# Minibinder substitutions against odorant-binding protein 17

A phenylalanine set among several methionines marks the binding site on the target, odorant-binding protein 17 from Ditrysia. A 71-residue minibinder faces this largely hydrophobic surface with two helices. All structures and outcomes here are computed, not measured, and may be mistaken.

Target sequence: MSNIFLFLLCSYLISATYARSDEEIKQWFISVGMECNKDYPITPDDMQTMMQKYQIPNSKNAKCLMACVYRKANWLDSEGMFDVDSANSMMEKEHADDPAKMEKAKKLFKICKKVNDEPVTDGNEGCDRSAHMFQCLVENALKMGFKIQ

Starting binder sequence: NELEELLKRIQKKYMKFFYIFMYSFYEFFFGDASDEEEEEIRKEFNELFNEYKKDMKELKKLLKELGLIDD

Backbone model:
């Protein structure tokens, strides 16, 4: 068996079996937030509003923090629009072993695609649209019985 | 000095706040936290928020004592 064939076979097998663990996904998500916090630091009062009241504060940093996070997750495209296909692809990759959760996520993202029709004041920056996304996603996730913190 | 130590303590608490904040949204998007786990996250955040408010009150008092603010 040639070294080239063995190398290609091993690369294929590694690629086909590689999946991020829950801990890797958690550390990635937190690191994204930490990176975005450098550019858009939010106050503890803003954090409390988002965590406790499930509402996006009317502060530029809170909205733009969410836009930064959504862009790094590929949920927000370069035009500042909610990219539902990309969000679905991410959930399929990360939750391939939980079809019920994946179907709930698909339904949630389909409902919230409507934020692309809502007016924004910041053009392609995406901060206003990300605020609409946060509010729609949290509100509808609560109605669908997703666990929320 | 006293001001520098207080500012470092506040910054450390801020980063812990932000960690708990991001962790709560991790549980929302990717997690399967039980009701008990969600309540523990809320309790930890509230305790830290109360400590932060005490630190900000201490900072305001120290800034007044140093003549850096009037009110």
């Amino acid at each position: 068996m040639s070294n080239i064939f063995l190398f290609l076979l091993c690369s294929y097998l590694i690629s086909a079996t590689y999946a991020r663990s829950d801990e890797e996904i958690k550390q990635w998500f937190i690191s994204v937030g930490m990176e975005c916090n450098k550019d858009y630091p939010i106050t503890p009062d803003d954090m409390q509003t988002m965590m406790q009241k499930y509402q996006i504060p009317n502060s530029k940093n809170a909205k733009c923090l969410m836009a930064c996070v959504y862009r790094k997750a590929n949920w927000l495209d370069s035009e500042g629009m909610f990219d539902v296909d990309s969000a679905n692809s991410m959930m399929e990759k990360e939750h391939a072993d939980d079809p019920a959760k994946m179907e709930k996520a698909k339904k949630l993202f389909k409902i919230c695609k409507k934020v692309n029709d809502e007016p924004v004041t910041d053009g392609n920056e995406g901060c206003d649209r990300s605020a609409h996304m946060f509010q729609c996603l949290v509100e509808n996730a609560l109605k669908m019985g997703f666990k929320i913190q | 000095n006293e001001l520098e130590e207080l500012l470092k303590r506040i910054q450390k608490k801020y980063m812990k706040f932000f960690y708990i904040f991001m962790y709560s949204f991790y549980e929302f998007f990717f997690g399967d936290a039980s009701d008990e786990e969600e309540e523990e996250i809320r309790k930890e955040f509230n305790e830290l928020f109360n400590e932060y408010k005490k630190d900000m009150k201490e900072l305001k008092k120290l800034l007044k004592e140093l003549g850096l603010i009037d009110d």

That phenylalanine, target F29, lies against binder helix 1, while helix 2 meets target P44, Q48 and their neighbors. Each mutant is compared with the template, the best design so far, which changes only when a mutant surpasses it.

## 1. Positions 27 and 45

This mutant combines E to W at position 27 with F to W at position 45. Binder E27 (helix 1) grazes target Q149, and F45 (helix 2) rests on target M47, Q48 and M51. The pair is predicted to be harmless, without benefit. W27 only brushes target I148 and W45 keeps the same partners, so the larger rings apparently add little.

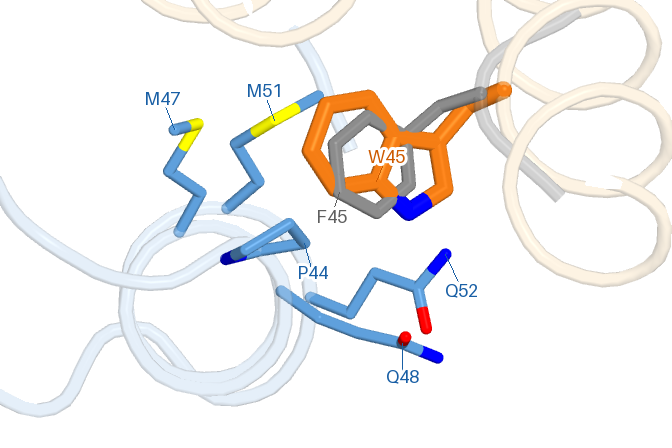
F to W at position 45 near target M47, Q48 and M51, with the old side chain gray, the new orange and target residues blue. The close-ups each come from a single predicted structure, whose polar contacts are dashed; the text goes by what most predictions agree on, which may be fewer bonds.

## 2. Positions 22 and 28

Helix 1 receives M to Q at position 22 and F to A at position 28. M22 touches target F29, I30 and G33, and F28 touches target V138, A141 and I148. The mutant underperforms in silico. Q22 keeps its neighbors and hydrogen-bonds to the target F29 backbone, while A28 reaches only I148. Burial of a polar amide, loss of the ring, or both could be responsible.

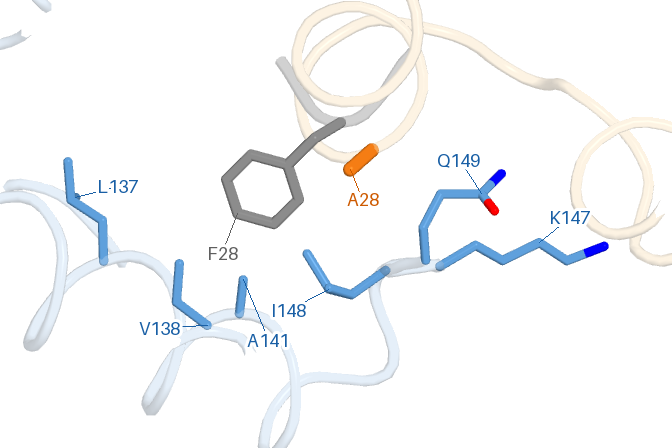
F to A at position 28 near target V138, A141 and I148.

## 3. Position 24

S to F at position 24 replaces a small helix 1 residue touching target M51. The mutant is predicted to bind more tightly and becomes the template. F24 contacts target M51 and Y54, and binder F28 also gains Y54. Fuller hydrophobic coverage around M51 probably explains the gain.

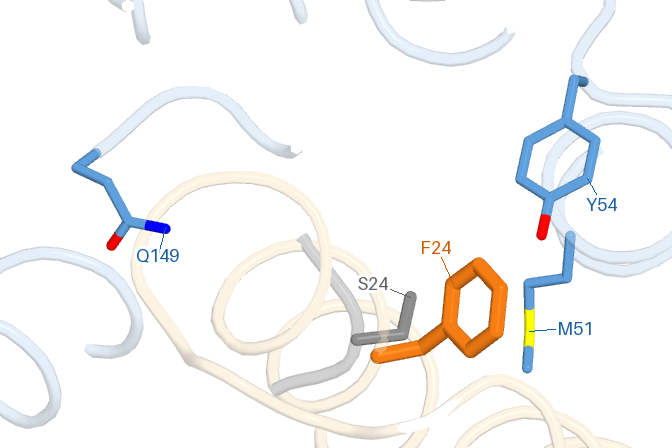
S to F at position 24 beside target M51 and Y54.

## 4. Position 30

F to Q at position 30 removes a ring that contacts target I25, F29 and M91 from the end of helix 1. By the score, the mutant is level with the template. Q30 loses that packing, though its backbone hydrogen-bonds to target K101, suggesting that the ring is dispensable.

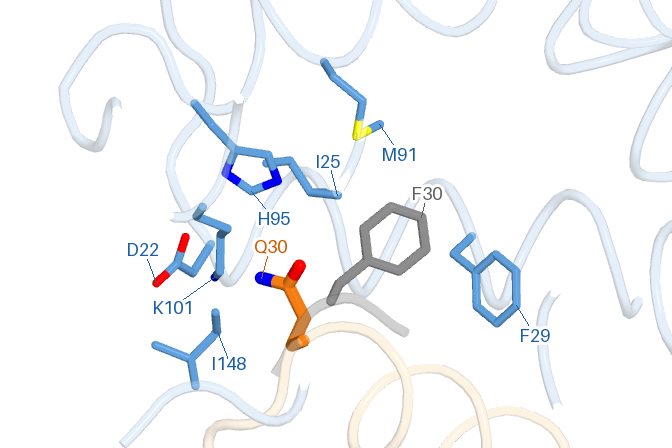
F to Q at position 30 near target F29, M91 and K101.

## 5. Position 24

F to I at position 24 exchanges the ring lying on target M51 and Y54 for a branched chain. Predicted binding is about unchanged. I24 touches only M51, so nonpolar bulk there may matter more than reaching Y54.

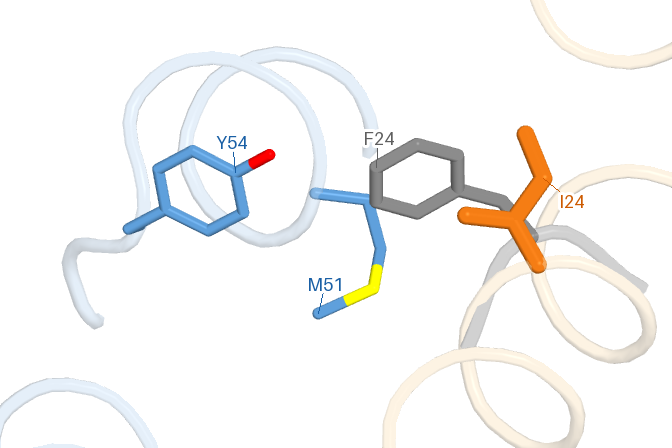
F to I at position 24 beside target M51 and Y54.

## 6. Positions 18 and 38

F to L at position 18 accompanies E to L at position 38. F18 (helix 1) contacts target G33, M34, N37, I42, M47 and L65. E38 (helix 2) forms a hydrogen bond with target Y54 and a salt bridge with target K147. The mutant is superior by the score, and both substitutions are carried forward. L18 retains M34, N37 and M47, while L38 has no lasting partner. Leucine may fit position 18 with less crowding, but the contacts do not explain the gain, and neither substitution is isolated.

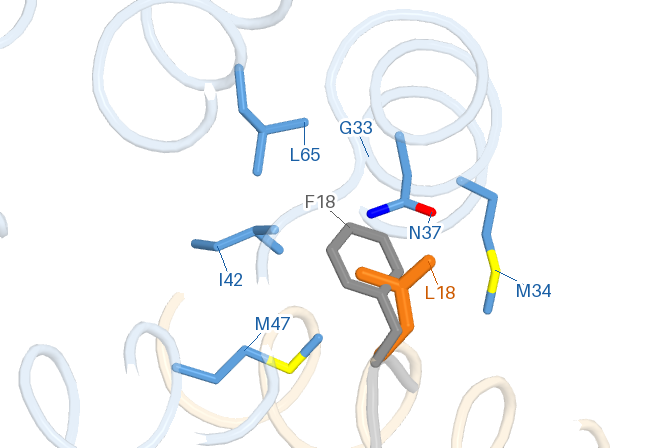
F to L at position 18 among target M34, N37 and M47.

## 7. Positions 23 and 26

Y to F at position 23 and Y to F at position 26 remove two hydroxyls from helix 1. Both tyrosines touch target K26, and Y26 also meets target I25 and F29 and hydrogen-bonds to the target D22 backbone. The substitutions are predicted to be harmless. Both rings keep their packing, so the lost hydrogen bond seems to contribute little.

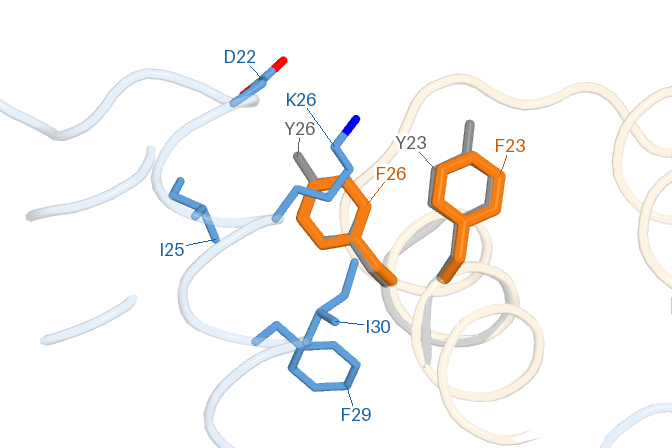
Y to F at positions 23 and 26 near target D22, K26 and F29.

## 8. Position 18

L to Y at position 18 enlarges the side chain facing target M34, N37 and M47. This mutant is predicted to bind more weakly. Y18 adds contacts with target G33 and I42 and a hydrogen bond to the G33 backbone. Crowding or the cost of burying a hydroxyl may outweigh these additions.

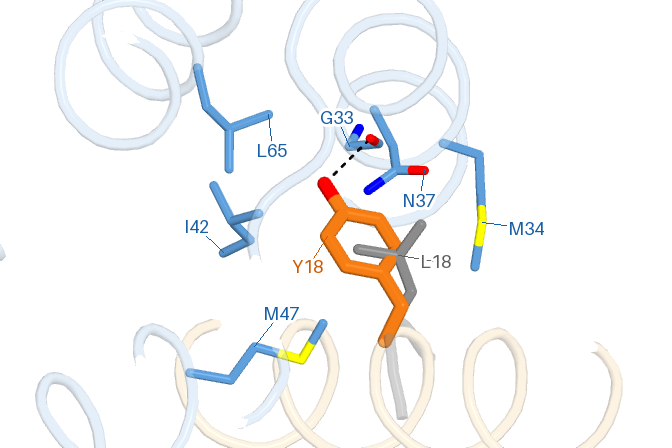
L to Y at position 18 near target G33, N37 and I42.

## 9. Positions 18 and 25

Helix 1 takes L to F at position 18 and F to L at position 25. L18 touches target M34, N37 and M47, and F25 touches target M50, M51 and F134. The combination is predicted to be harmful. F18 adds target G33 and L65, while L25 trades its partners for target F29. Either crowding at 18 or lost packing at 25 could account for the decline.

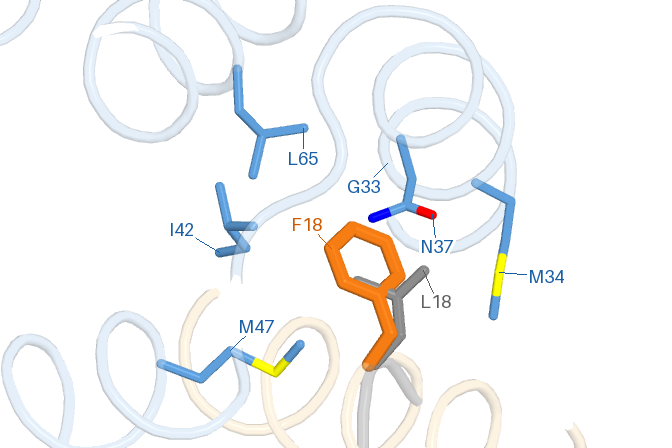
L to F at position 18 near target G33, M34 and L65.

## 10. Position 17

F to L at position 17 shrinks a helix 1 residue resting on target P44 and M47. The mutant outperforms the template in silico and replaces it. L17 touches only P44, and binder F25 regains target F29. The smaller side chain may let the helix settle more closely.

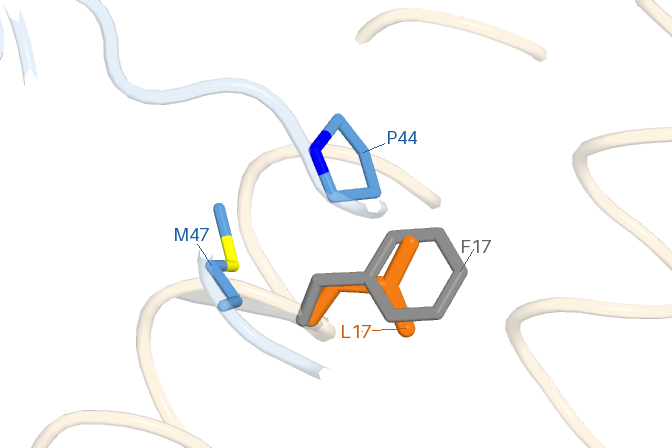
F to L at position 17 beside target P44 and M47.

## 11. Position 30

F to I at position 30 alters a residue that now touches target F29 and M91, with a backbone hydrogen bond to target K101. Performance in silico is about the same. I30 lies against target I25 and F29, apparently an equivalent hydrophobic arrangement.

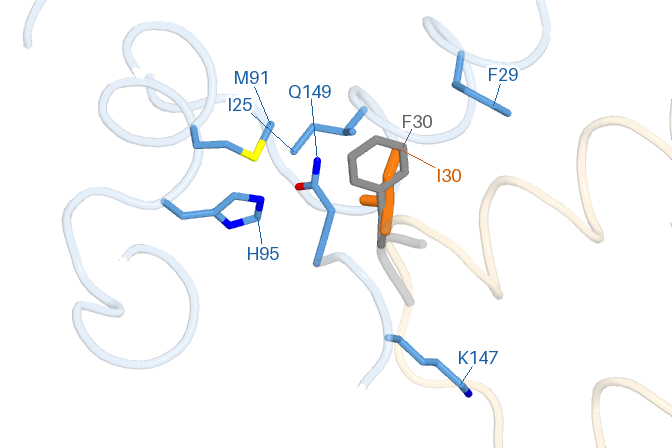
F to I at position 30 near target I25, F29 and M91.

## 12. Positions 25 and 49

F to L at position 25 is paired with F to Y at position 49. F25 contacts target F29, M50, M51 and F134, and F49 (helix 2) contacts target P44, D45 and Q48. Together they are predicted to be harmless. L25 touches target F29 and M66, and Y49 adds a hydrogen bond to D45. Both effects may be small, or they may cancel.

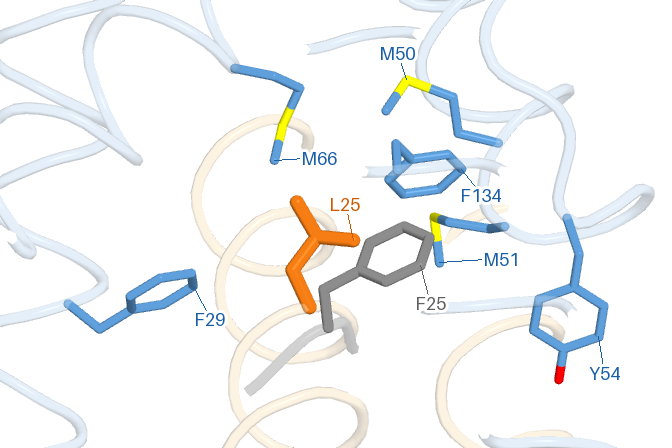
F to L at position 25 among target F29, M50, M66 and F134.

## 13. Position 24

F to Y at position 24 adds a hydroxyl to the ring touching target M51 and Y54. The mutant is neither superior nor inferior by the score. Y24 keeps both partners and hydrogen-bonds to Y54, which may merely replace a bond to water.

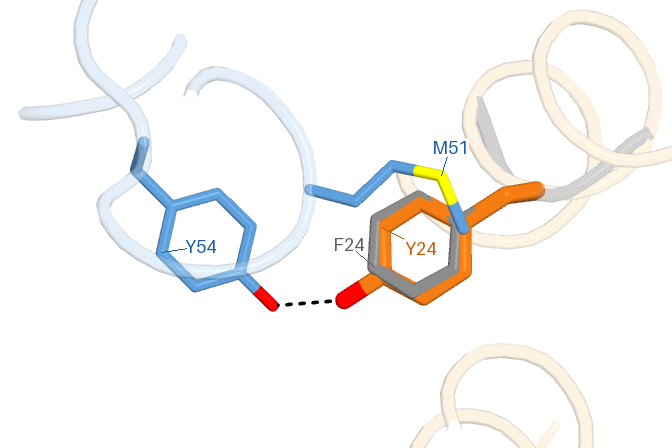
F to Y at position 24 beside target M51 and Y54.

## 14. Position 42

R to E at position 42 reverses a charge on helix 2. R42 lies against target M51 and Q52 and hydrogen-bonds to target Y54 and the M51 backbone. The reversal is predicted to be harmless. E42 keeps the packing without the hydrogen bonds, which therefore appear dispensable.

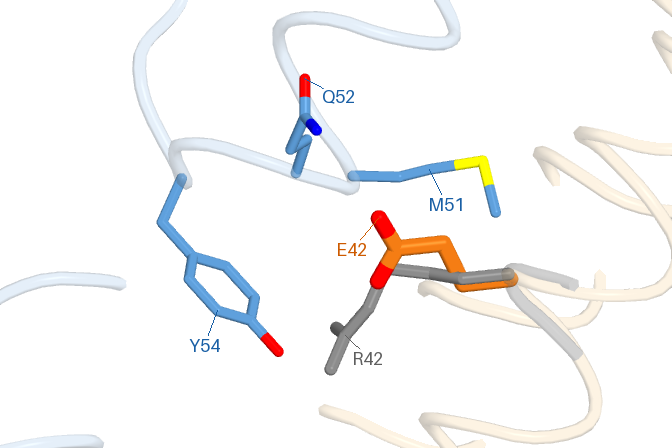
R to E at position 42 near target M51, Q52 and Y54.

## 15. Position 32

D to N at position 32 neutralizes a loop residue that forms a salt bridge with target K101. The mutant roughly matches the template in silico. N32 hydrogen-bonds to the same lysine, so a neutral polar contact seems sufficient.

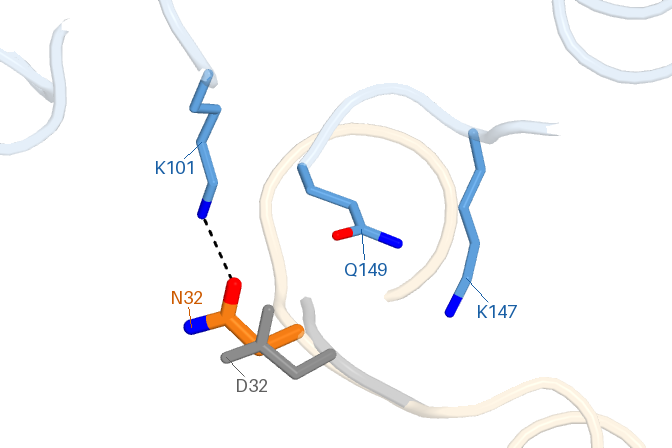
D to N at position 32 beside target K101.

## 16. Position 26

Y to F at position 26, now alone, removes the hydroxyl bonded to the target D22 backbone. Predicted binding holds steady. F26 still meets target I25, K26 and F29, again suggesting that the hydroxyl is optional.

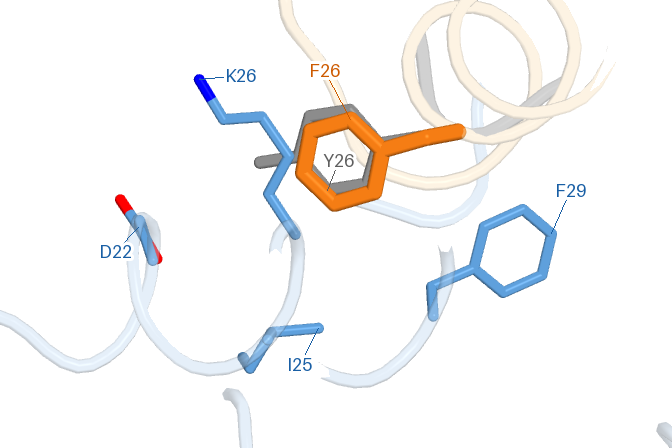
Y to F at position 26 near target D22, I25, K26 and F29.

## 17. Position 26

Y to L at position 26 removes both that hydroxyl and the ring touching target I25, K26 and F29. By the score, little changes. L26 contacts target K26, F29 and I30, so an aliphatic chain can apparently serve this patch too.

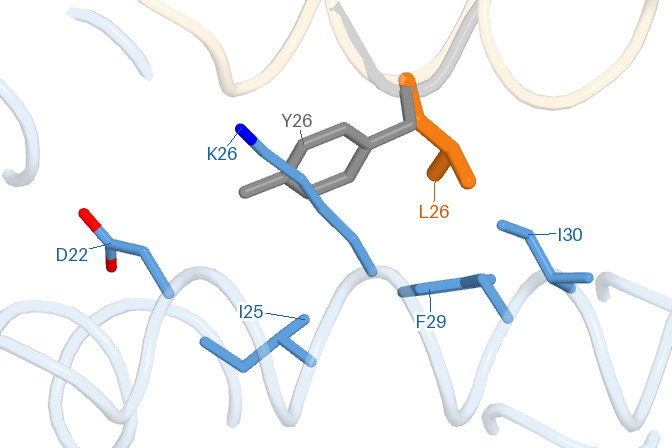
Y to L at position 26 near target K26, F29 and I30.

## 18. Position 30

F to N at position 30 puts a small amide in place of the ring touching target F29 and M91. The substitution is predicted to be harmless. N30 gives up that packing and hydrogen-bonds to target K101 through both backbone and side chain, which may compensate.

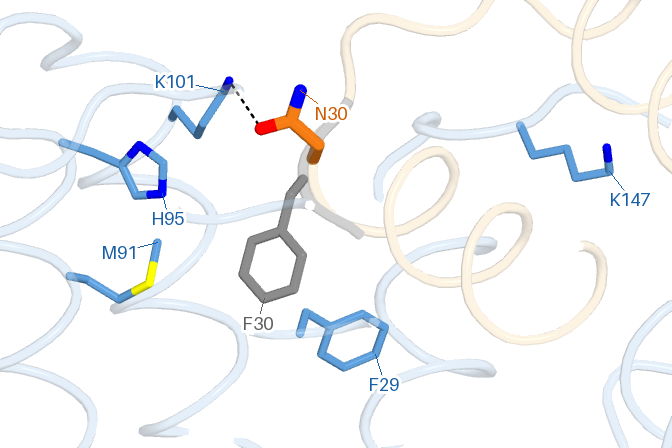
F to N at position 30 near target F29, M91 and K101.

## The resulting design

The best design is mutant 10, which is far superior to the start by the score and has a confidently predicted interface. It carries F to L at positions 17 and 18, S to F at position 24 and E to L at position 38.

Final binder sequence: NELEELLKRIQKKYMKLLYIFMYFFYEFFFGDASDEELEEIRKEFNELFNEYKKDMKELKKLLKELGLIDD

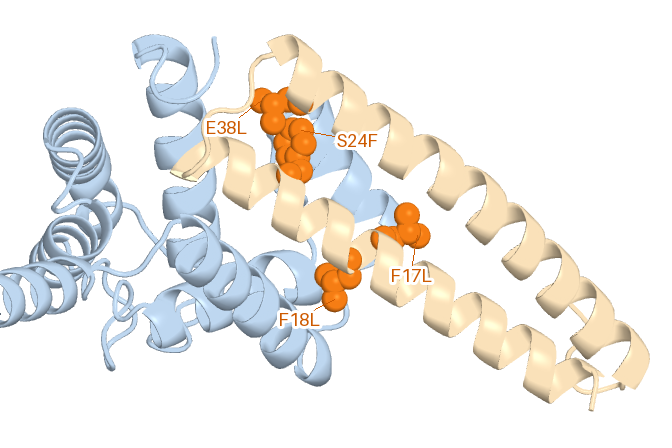
The final complex, with the target pale blue, the binder pale orange and side chains that differ from the start as orange spheres.

The predictions favor a hydrophobic face on helix 1, sized to the surface it covers. Position 24 does best with bulk against target M51, whether F, I or Y, rather than serine. Leucine is preferred to phenylalanine at position 17 and to tyrosine at position 18. The contribution of L38 is unresolved.

Binder M22, F25 and F28 pack against target F29, M50, F134 and V138 and are best kept large and nonpolar, although they change only in paired substitutions. Binder Y14, hydrogen-bonded to target N37, and binder F21, lying among target methionines, also carry the modelled interface but are never varied.

Positions 26, 30, 32 and 42 tolerate the replacements tried, and extra hydrogen bonds bring no evident gain by themselves. The predictions argue against returning rings to positions 17 and 18, and against combining a polar residue at 22 with a small one at 28.